# Antibody side chains at the surface of a Maribacter sorting domain

The target was a Por secretion system C-terminal sorting domain-containing protein from Maribacter ulvicola, and the sequence used may be one domain of it.

Target sequence: MLFMVVSVGLYAQDTIHINNLPNDEISGFKLYPNPVIADIVYVTSQHNTLKEVKIYNVFGELVLNEKLTAKAMNISKLSPGVYVVQVTEQGKSITRKLVVK

The site centred on a loop carrying Val58, Phe59 and Gly60, beside strands that displayed Val82, Val84, Thr95 and Lys97. It was a largely hydrophobic surface with a positive charge on one side.

The binder was an antibody Fv, starting from these sequences: VH: EVQLVESGGALVQPGRSLRLSCAASGFGSRKSQMHWVRQAPGKGLEWVSGITESGDTIGYADSVKGRFTISRDNAKNSLYLQVNSLRAEDTALYYCVKFVPRLDEEDDYSPLIVYWGQGTLVTVSS VL: DIVMTQFPLSLPVTPGEPASISCRSSQSGQNPVASMFLDWYLQKPGQSPQLLIYLVDDRASGVPDRFSGSGSGTDFTLKISRVEAEDVGVYYCMQRFDGTTFGQGTRLEIK

Co-folded model of the target and the binder:
């Protein structure tokens, strides 16, 4: 078996996968509402296990890093803007834009 | 109303130093990330250095590390680049660039706005 | 440093026709967050550059909707659905997640 190390520069995730592509690997993933107006966004998946949620501003600066066991995530710290959200669940990851109004 | 004005470019011999300045006006109190980008005559754009609003995070292109120092003075709305040990390949028009993640208070979301100055010319010739 | 490679380097276009410019990064195919921090700039003749597209596919303020961006992994594309004379200039992609580097530029000209 070929040993492969997948390094995620900003995330320090120690996940080793052969032929694992990063996008759309979390079955049933949803991030809503988007755009979000209130202080709560929902992060759900088919299995809804522990998720690590990282949110980057338009500069690429990490502005929120949270381990989420519930579906609801408090985003009251985020000012209005466009964000890049990475979610990791059970060694799989997905990236989405989030518009905060 | 908004303006970025670079200054300090000159014709100098190799090995000399210059201090480039950029005066920003019309931006109010908006937080920003600022950069220097250069363009050699007839060539493409090359990022040189960047600095965050607080000054806590600074970056340099490999070609200028150890020779160039970026700084900012937020009270004076000014950006600086100390350019030392100049070489012929540093000859370029140096742009001041300002990244603003929020333009207006009532926007539905904060767009990225990037402002460029007109540049200041550095010529390094023996 | 990440190398950004653009194709084509020269792009003559008939007015009213579509145009497409490609940009490929040397790395970051394994980092999906890094792949989101890709911008496009236009430098018109005799002018300072201006932002067209940020975060792969978001248009900057005032940019017409005939400009669109797309891409993922290491491969990114800028499209102009219908080229106008005012679109003449040099187009640059720029990555800004792991350092910052520009592509070498694509010169769009009216033929």
């Amino acid at each position: 078996m070929l040993f492969m190390v997948v390094s995620v520069g900003l995330y320090a995730q120690d996940t080793i996968h052969i032929n694992n592509l990063p996008n759309d690997e979390i079955s049933g993933f949803k991030l809503y509402p988007n755009p979000v107006i209130a202080d709560i966004v929902y992060v759900t998946s088919q299995h809804n296990t522990l998720k690590e949620v990282k949110i980057y501003n338009v500069f690429g600066e990490l502005v929120l890093n949270e381990k989420l066991t519930a579906k609801a995530m408090n985003i009251s710290k985020l000012s209005p803007g466009v964000y890049v959200v990475q979610v990791t669940e059970q060694g799989k990851s997905i990236t989405r834009k989030l518009v905060v109004k | 109303e908004v303006q970025l004005v670079e200054s300090g470019g000159a014709l100098v011999q190799p090995g000399r130093s210059l201090r480039l300045s950029c005066a920003a006006s019309g931006f109010g109190s908006r937080k920003s990330q600022m950069h220097w980008v250069r363009q050699a005559p007839g060539k493409g754009l090359e990022w040189v250095s960047g600095i965050t609003e607080s000054g806590d995070t600074i970056g340099y292109a490999d070609s200028v590390k150890g020779r160039f120092t970026i700084s900012r003075d937020n009270a004076k709305n000014s950006l600086y680049l100390q350019v030392n040990s100049l070489r012929a390949e540093d000859t370029a028009l140096y742009y001041c660039v300002k990244f603003v993640p929020r333009l207006d208070e009532e926007d539905d979301y904060s767009p990225l706005i990037v402002y460029w100055g007109q540049g200041t010319l550095v010529t390094v010739s023996s | 440093d990440i190398v950004m490679t653009q194709f084509p380097l020269s792009l003559p276009v008939t007015p009213g026709e579509p145009a497409s410019i490609s940009c490929r990064s040397s790395q970051s195919g394994q980092n999906p967050v890094a792949s989101m921090f890709l911008d496009w700039y236009l430098q018109k003749p005799g002018q300072s550059p201006q932002l067209l597209i940020y975060l792969v596919d978001d248009r900057a303020s005032g940019v017409p909707d005939r400009f669109s961006g797309s891409g993922s992994g290491t491969d990114f594309t800028l499209k102009i659905s219908r080229v106008e004379a005012e679109d003449v200039g040099v187009y640059y992609c720029m990555q800004r997640f792991d350092g910052t580097t520009f592509g070498q530029g694509t010169r769009l000209e009216i033929k």

Binder residues are marked heavy or light, and numbering is sequential along each chain, with no antibody scheme applied. All structures and outcomes came from computer prediction, and nothing was measured at the bench. Each trial was compared with the parent, the best design up to that point.

## 1. Light Tyr54 and Leu55

Changing light tyrosine 54 to tryptophan and light leucine 55 to tyrosine scored far below the parent. Light Tyr54, in the framework, had rested against target Val58, and the tryptophan reached Val82 as well. In CDR-L2, the new tyrosine kept the leucine's contacts with target Val58, Val84 and Lys97, touched Val82, and added hydrogen bonds to the backbone of Asn57, Val58 and Val82.

The binder also shifted, so the neighbouring large rings may have been awkward to accommodate. Neither change could be blamed alone, and both were dropped.

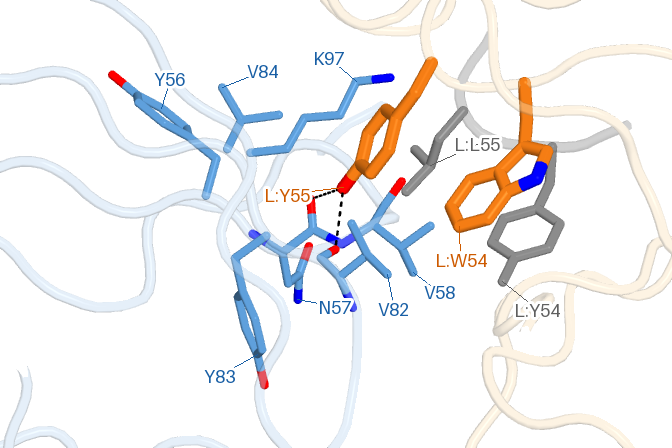
Light leucine 55 to tyrosine and tyrosine 54 to tryptophan near target Asn57, Val58, Val82, Val84 and Lys97, with old side chains gray, new ones orange and target residues blue. The close-ups each come from a single predicted structure, whose polar contacts are dashed; some don't hold up in repeat predictions, and the text doesn't count them.

## 2. Heavy Phe99 and Tyr109

With heavy phenylalanine 99 to histidine and heavy tyrosine 109 to alanine, both in CDR-H3, the design scored level with the parent. Histidine, another flat ring, still lay against target Phe59. Alanine lost the tyrosine's contacts with target Val82 and Val99, and the binder moved. Those contacts appeared dispensable, but with no gain the parent stayed.

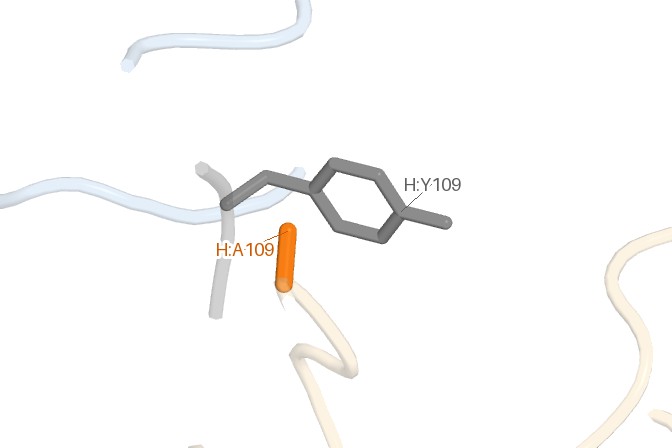
Heavy tyrosine 109 to alanine, with the old binder laid onto the new pose and no target residue near enough to draw.

## 3. Heavy Tyr109

Heavy tyrosine 109 to threonine left the score about where it was. The short side chain made no lasting contact where tyrosine had met target Val82 and Val99, and the binder repositioned. Tested alone, removing this ring carried no evident cost. The parent was kept.

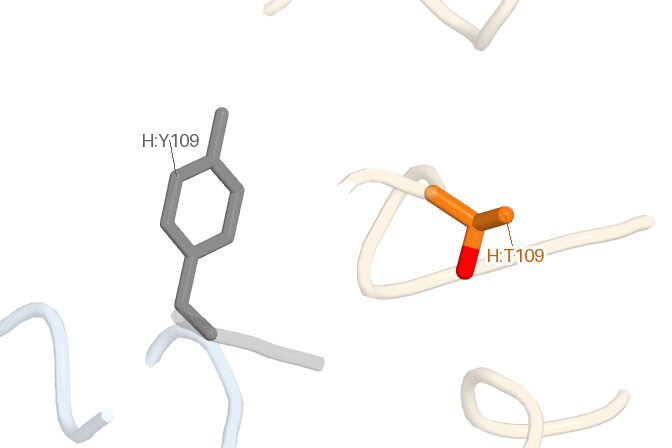
Heavy tyrosine 109 to threonine, with the old binder overlaid on the new pose and no target residue within drawing range.

## 4. Light Phe37

Light phenylalanine 37 to leucine scored far below the parent and was discarded. This CDR-L1 ring had bridged target Val58, Phe59, Gly60 and Val84, whereas leucine reached only Gly60. As the binder shifted, light Tyr54 left target Val58, while light Val33 met target Val84 and light Asp58 pressed against target Lys97.

Glycine leaves room for a flat ring to lie close to the backbone. Leucine, though also hydrophobic, probably lacked the breadth to span both loop and strand.

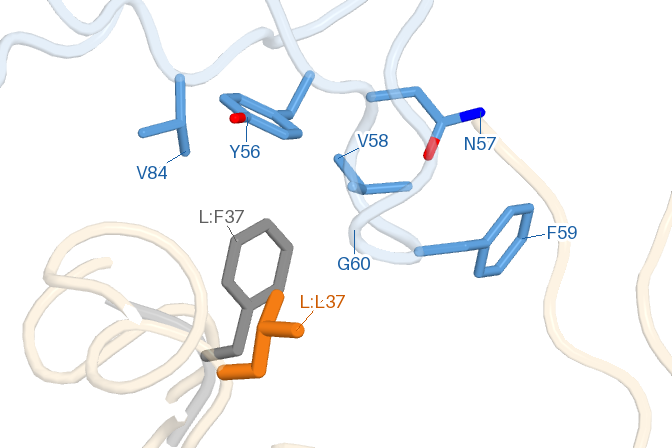
Light phenylalanine 37 to leucine beside target Val58, Phe59, Gly60 and Val84.

## 5. Heavy Tyr109 and light Asp58

Heavy tyrosine 109 to tryptophan, paired with light aspartate 58 to glutamate, roughly matched the parent's score. Tryptophan covered target Gly81 in addition to Val82 and Val99. In CDR-L2, the longer glutamate kept the salt bridge to target Lys97 and also lay along it, while light Tyr54 lost target Val58. A larger ring at heavy 109 seemed no more useful than a small side chain, and neither change was kept.

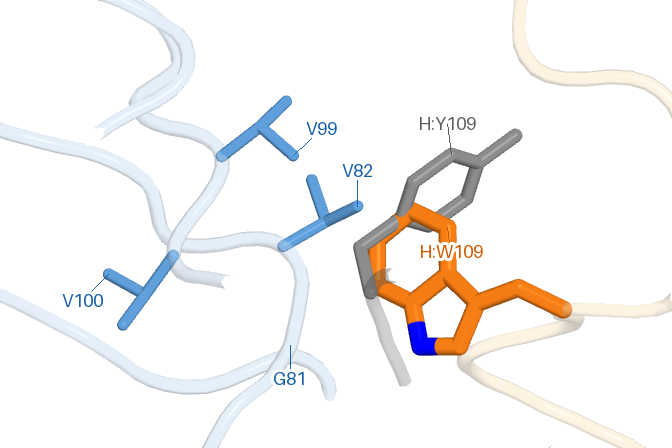
Heavy tyrosine 109 to tryptophan near target Gly81, Val82 and Val99, with the old binder laid onto the new pose.

## 6. Heavy Ser110

The score held steady with heavy serine 110 to asparagine. This CDR-H3 serine had only grazed target Pro80, Gly81 and Val82, and asparagine found no regular partner. The binder shifted and heavy Tyr109 gained a hydrogen bond to the backbone of target Gly81, without apparent benefit. The position looked peripheral, and serine stayed.

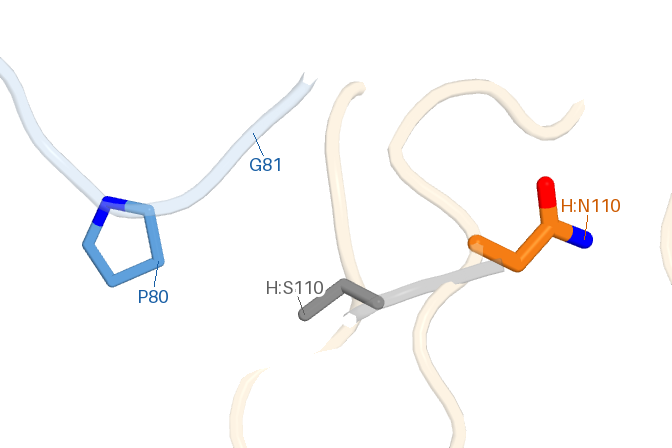
Heavy serine 110 to asparagine near target Pro80 and Gly81.

## 7. Light Leu55 and Arg96

Light leucine 55 to aspartate together with light arginine 96 to phenylalanine scored far below the parent. The complex could not be placed reliably, so new contacts could not be read. Previously, light Leu55 had sat against target Val58 and Val84, and light Arg96 in CDR-L3 had hydrogen-bonded to the backbone of target Val58.

A charge among valines is costly to bury, and a phenylalanine side chain cannot donate that bond. Either could have contributed, and both were dropped.

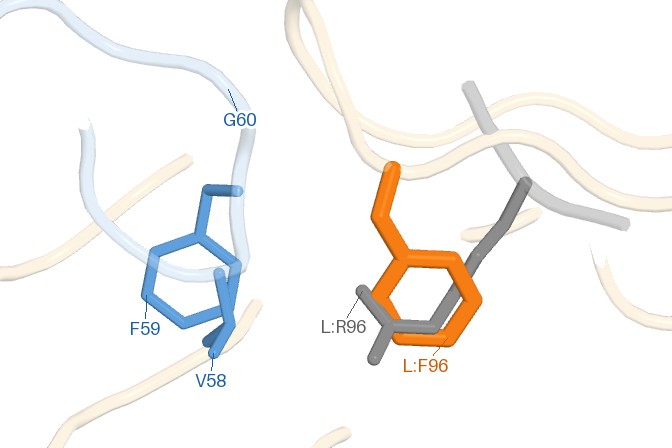
Light arginine 96 to phenylalanine, shown with target Val58, Phe59 and Gly60.

## 8. Light Arg96

On its own, light arginine 96 to tyrosine scored below the parent. Tyrosine still hydrogen-bonded to the backbone of target Val58 and added contacts with Met1 and Phe59. The binder moved, bringing heavy Phe99 to target Met1 and light Asp58 against target Lys97, and drawing light Tyr54 off target Val58.

Keeping the bond was not enough. Arginine's flexibility or charge may have suited the spot better than a rigid ring, and it was retained.

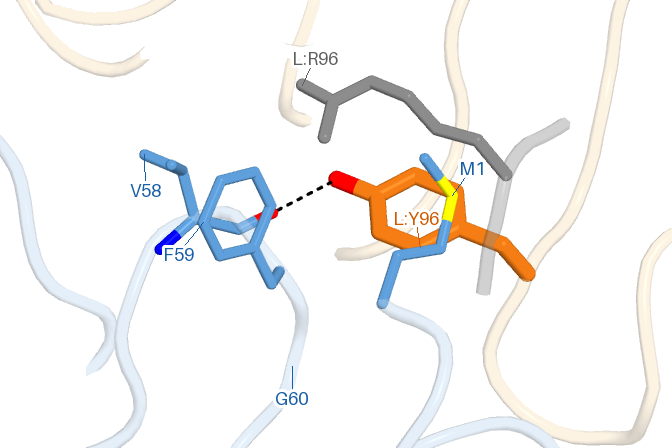
Light arginine 96 to tyrosine beside target Met1, Val58, Phe59 and Gly60.

## 9. Light Phe37 and Phe97

Combining light phenylalanine 37 to leucine with light phenylalanine 97 to tyrosine gave a score far below the parent's. Leucine again held only target Gly60, and light Val33 again met target Val84 as the binder shifted. In CDR-L3, position 97 traded a glancing contact with target Gly60 for one with Ala12. Since the leucine alone had caused a large fall, it was the likely cause here. Neither change went forward.

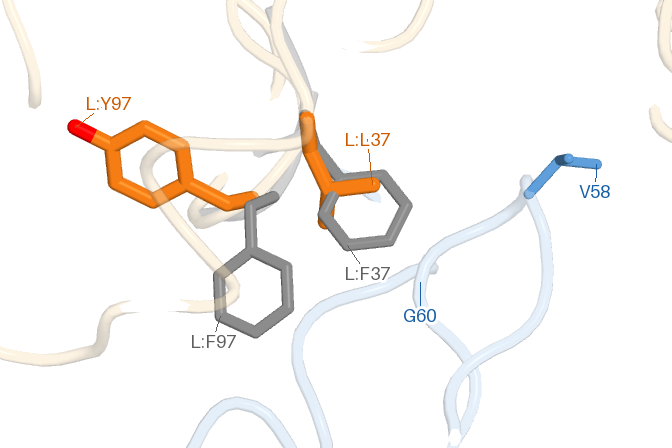
Light phenylalanine 37 to leucine and phenylalanine 97 to tyrosine with target Val58 and Gly60, the old binder laid onto the new pose.

## 10. Heavy Asp108

Heavy aspartate 108 to tyrosine scored on a par with the parent. Both versions of this CDR-H3 residue leaned on target Lys101, although the binder's placement changed. The aspartate had formed no salt bridge there, which may explain why its charge was expendable. The parent stood.

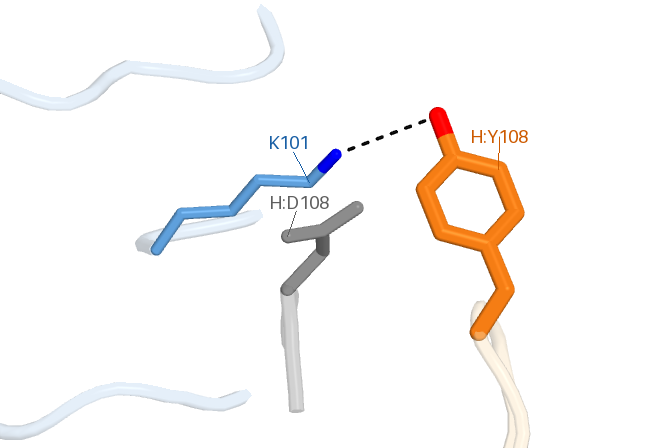
Heavy aspartate 108 to tyrosine next to target Lys101, with the old binder overlaid on the new pose.

## 11. Heavy Gln33 and light Leu55

The design carrying heavy glutamine 33 to glutamate and light leucine 55 to isoleucine scored below the parent. The CDR-H1 glutamate stayed on target Phe59 and added Leu10. Isoleucine preserved the leucine's contacts and also pressed on target Lys97. Elsewhere, heavy Thr52 met target Leu10 and heavy Tyr109 and Pro111 engaged target Gly81, while light Tyr54 lost target Val58.

These contacts did not explain the decline. A charge beside hydrophobic residues or isoleucine's different branching might have been responsible, and both changes were dropped.

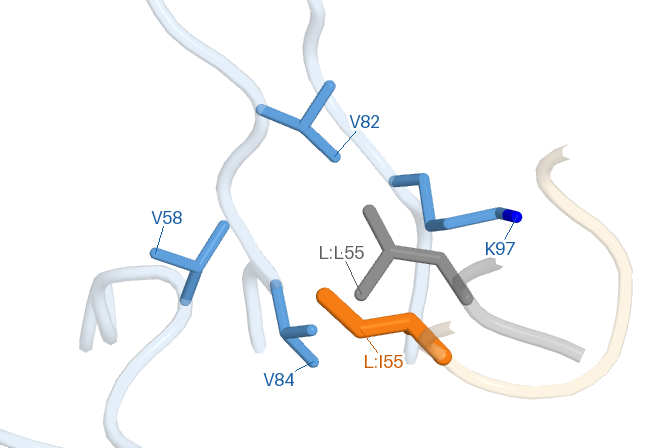
Light leucine 55 to isoleucine among target Val58, Val82, Val84 and Lys97.

## 12. Light Tyr54

Light tyrosine 54 to arginine scored below the parent and was not kept. Arginine gave up target Val58 and merely brushed Lys97. The binder shifted, and light Asp58 lost its salt bridge to that lysine. A positive side chain was plausibly a poor match for a valine surface next to another positive charge.

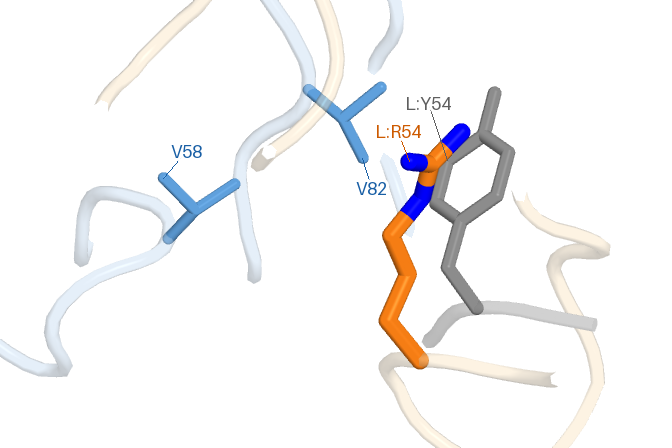
Light tyrosine 54 to arginine near target Val58 and Val82.

## 13. Light Pro32 and Tyr54

Light proline 32 to threonine alongside light tyrosine 54 to arginine also came in below the parent. The CDR-L1 proline had skimmed target Pro22, Asn23, Gln86 and Thr95, and threonine hydrogen-bonded to Thr95. Arginine had no stable partner, while heavy Pro111 reached target Val58 in the shifted complex. The new bond evidently did not offset the arginine, and the parent remained.

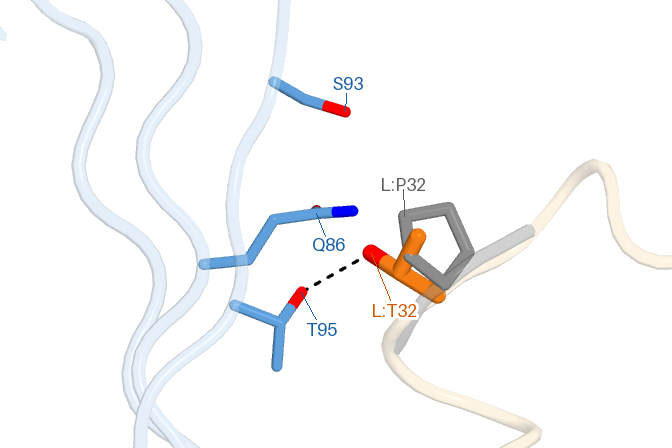
Light proline 32 to threonine near target Gln86, Ser93 and Thr95, with the old binder laid onto the new pose.

## 14. Light Asp58

Light aspartate 58 to leucine scored about even with the parent, so aspartate stayed. The salt bridge to target Lys97 gave way to nonpolar contact with Val82 and Lys97. Lysine offers a hydrocarbon stem as well as a charged tip, which may be why either chemistry served, especially with light Asp57 still available to pair with it. Losing this bridge was therefore unlikely to account for trial 12 by itself.

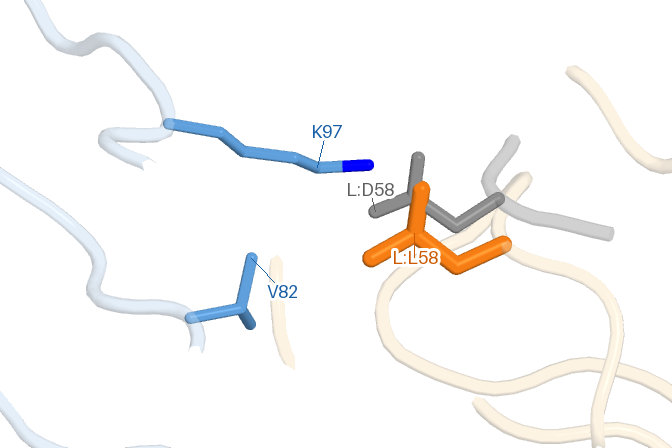
Light aspartate 58 to leucine beside target Val82 and Lys97.

## 15. Heavy Val100 and Leu112

Heavy valine 100 to serine with heavy leucine 112 to phenylalanine, both in CDR-H3, scored above the parent. Leucine had touched target Val58, and phenylalanine extended to Phe59 as well. Serine grazed target Phe59, where valine had made no consistent contact. The binder shifted, and heavy Tyr109 hydrogen-bonded to the backbone of target Gly81.

The ring may have covered the hydrophobic loop more fully, or serine may have altered how CDR-H3 sat. The changes were not separated, and both passed into the new parent.

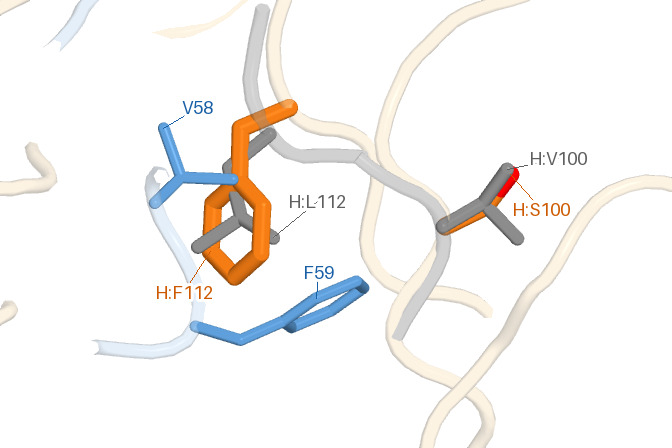
Heavy leucine 112 to phenylalanine and valine 100 to serine near target Val58 and Phe59, with the old binder laid onto the new pose.

## 16. Light Met36

Light methionine 36 to phenylalanine scored above the new parent and was kept. In that parent, the CDR-L1 methionine had touched target Val84 and Lys97, and the ring took in Thr95 too. Light Leu55 moved from target Val84 to Val82, and the bond between heavy Tyr109 and target Gly81 disappeared. A broad, rigid ring probably covered the strand surface better than a flexible methionine.

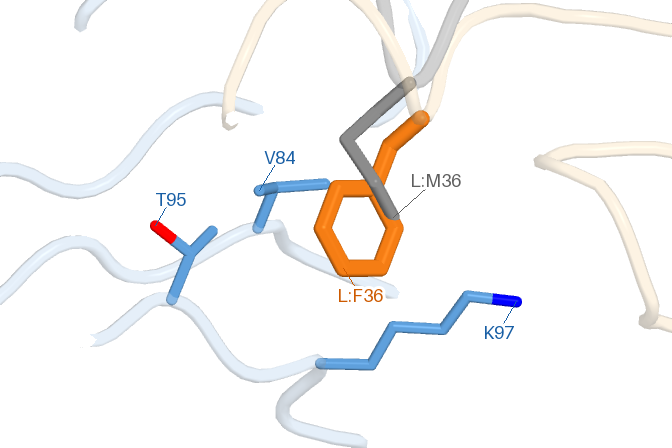
Light methionine 36 to phenylalanine against target Val84, Thr95 and Lys97.

## The resulting design

The best design carried heavy Ser100, heavy Phe112 and light Phe36. It scored above the starting design, and its interface was predicted with confidence.

Final sequences: VH: EVQLVESGGALVQPGRSLRLSCAASGFGSRKSQMHWVRQAPGKGLEWVSGITESGDTIGYADSVKGRFTISRDNAKNSLYLQVNSLRAEDTALYYCVKFSPRLDEEDDYSPFIVYWGQGTLVTVSS VL: DIVMTQFPLSLPVTPGEPASISCRSSQSGQNPVASFFLDWYLQKPGQSPQLLIYLVDDRASGVPDRFSGSGSGTDFTLKISRVEAEDVGVYYCMQRFDGTTFGQGTRLEIK

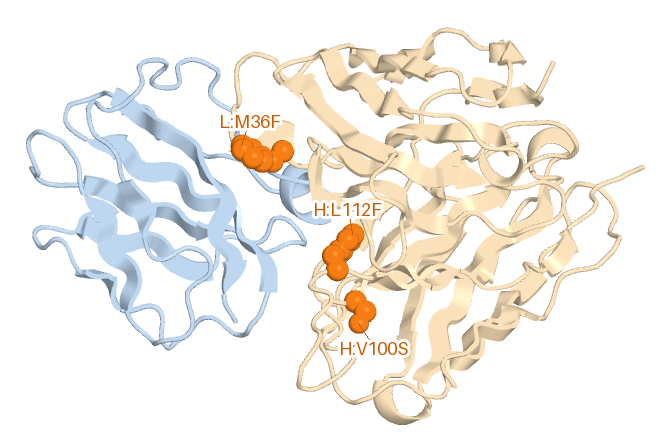
The whole final complex, with the target pale blue, the binder pale orange and the side chains that differ from the start as orange spheres.

## What this target wants from a binder

The predictions favored aromatic cover for the target's hydrophobic loop and adjacent strands. Light Phe37 belonged over target Val58, Gly60 and Val84, and light Phe36 over target Val84, Thr95 and Lys97. Heavy Phe112, favored in combination with heavy Ser100, joined heavy Phe99 and Pro101 around target Phe59. The final model also engaged target Gly9 through the CDR-L3 backbone and Leu10 through the heavy chain, although the value of those contacts was not isolated.

They also favored keeping light Tyr54, light Arg96 with its bond to the backbone of target Val58, and light Leu55, though its replacements were only tried in pairs. Light Asp57 and Asp58 paired with target Lys97, but light 58 accepted leucine too, and heavy 108 to 110 tolerated varied side chains.

The changes to avoid were leucine at light 37, arginine at light 54, tyrosine at light 96, and bulkier rings at light 54 and 55 together. Extra contacts or hydrogen bonds alone did not reliably improve the predicted interface.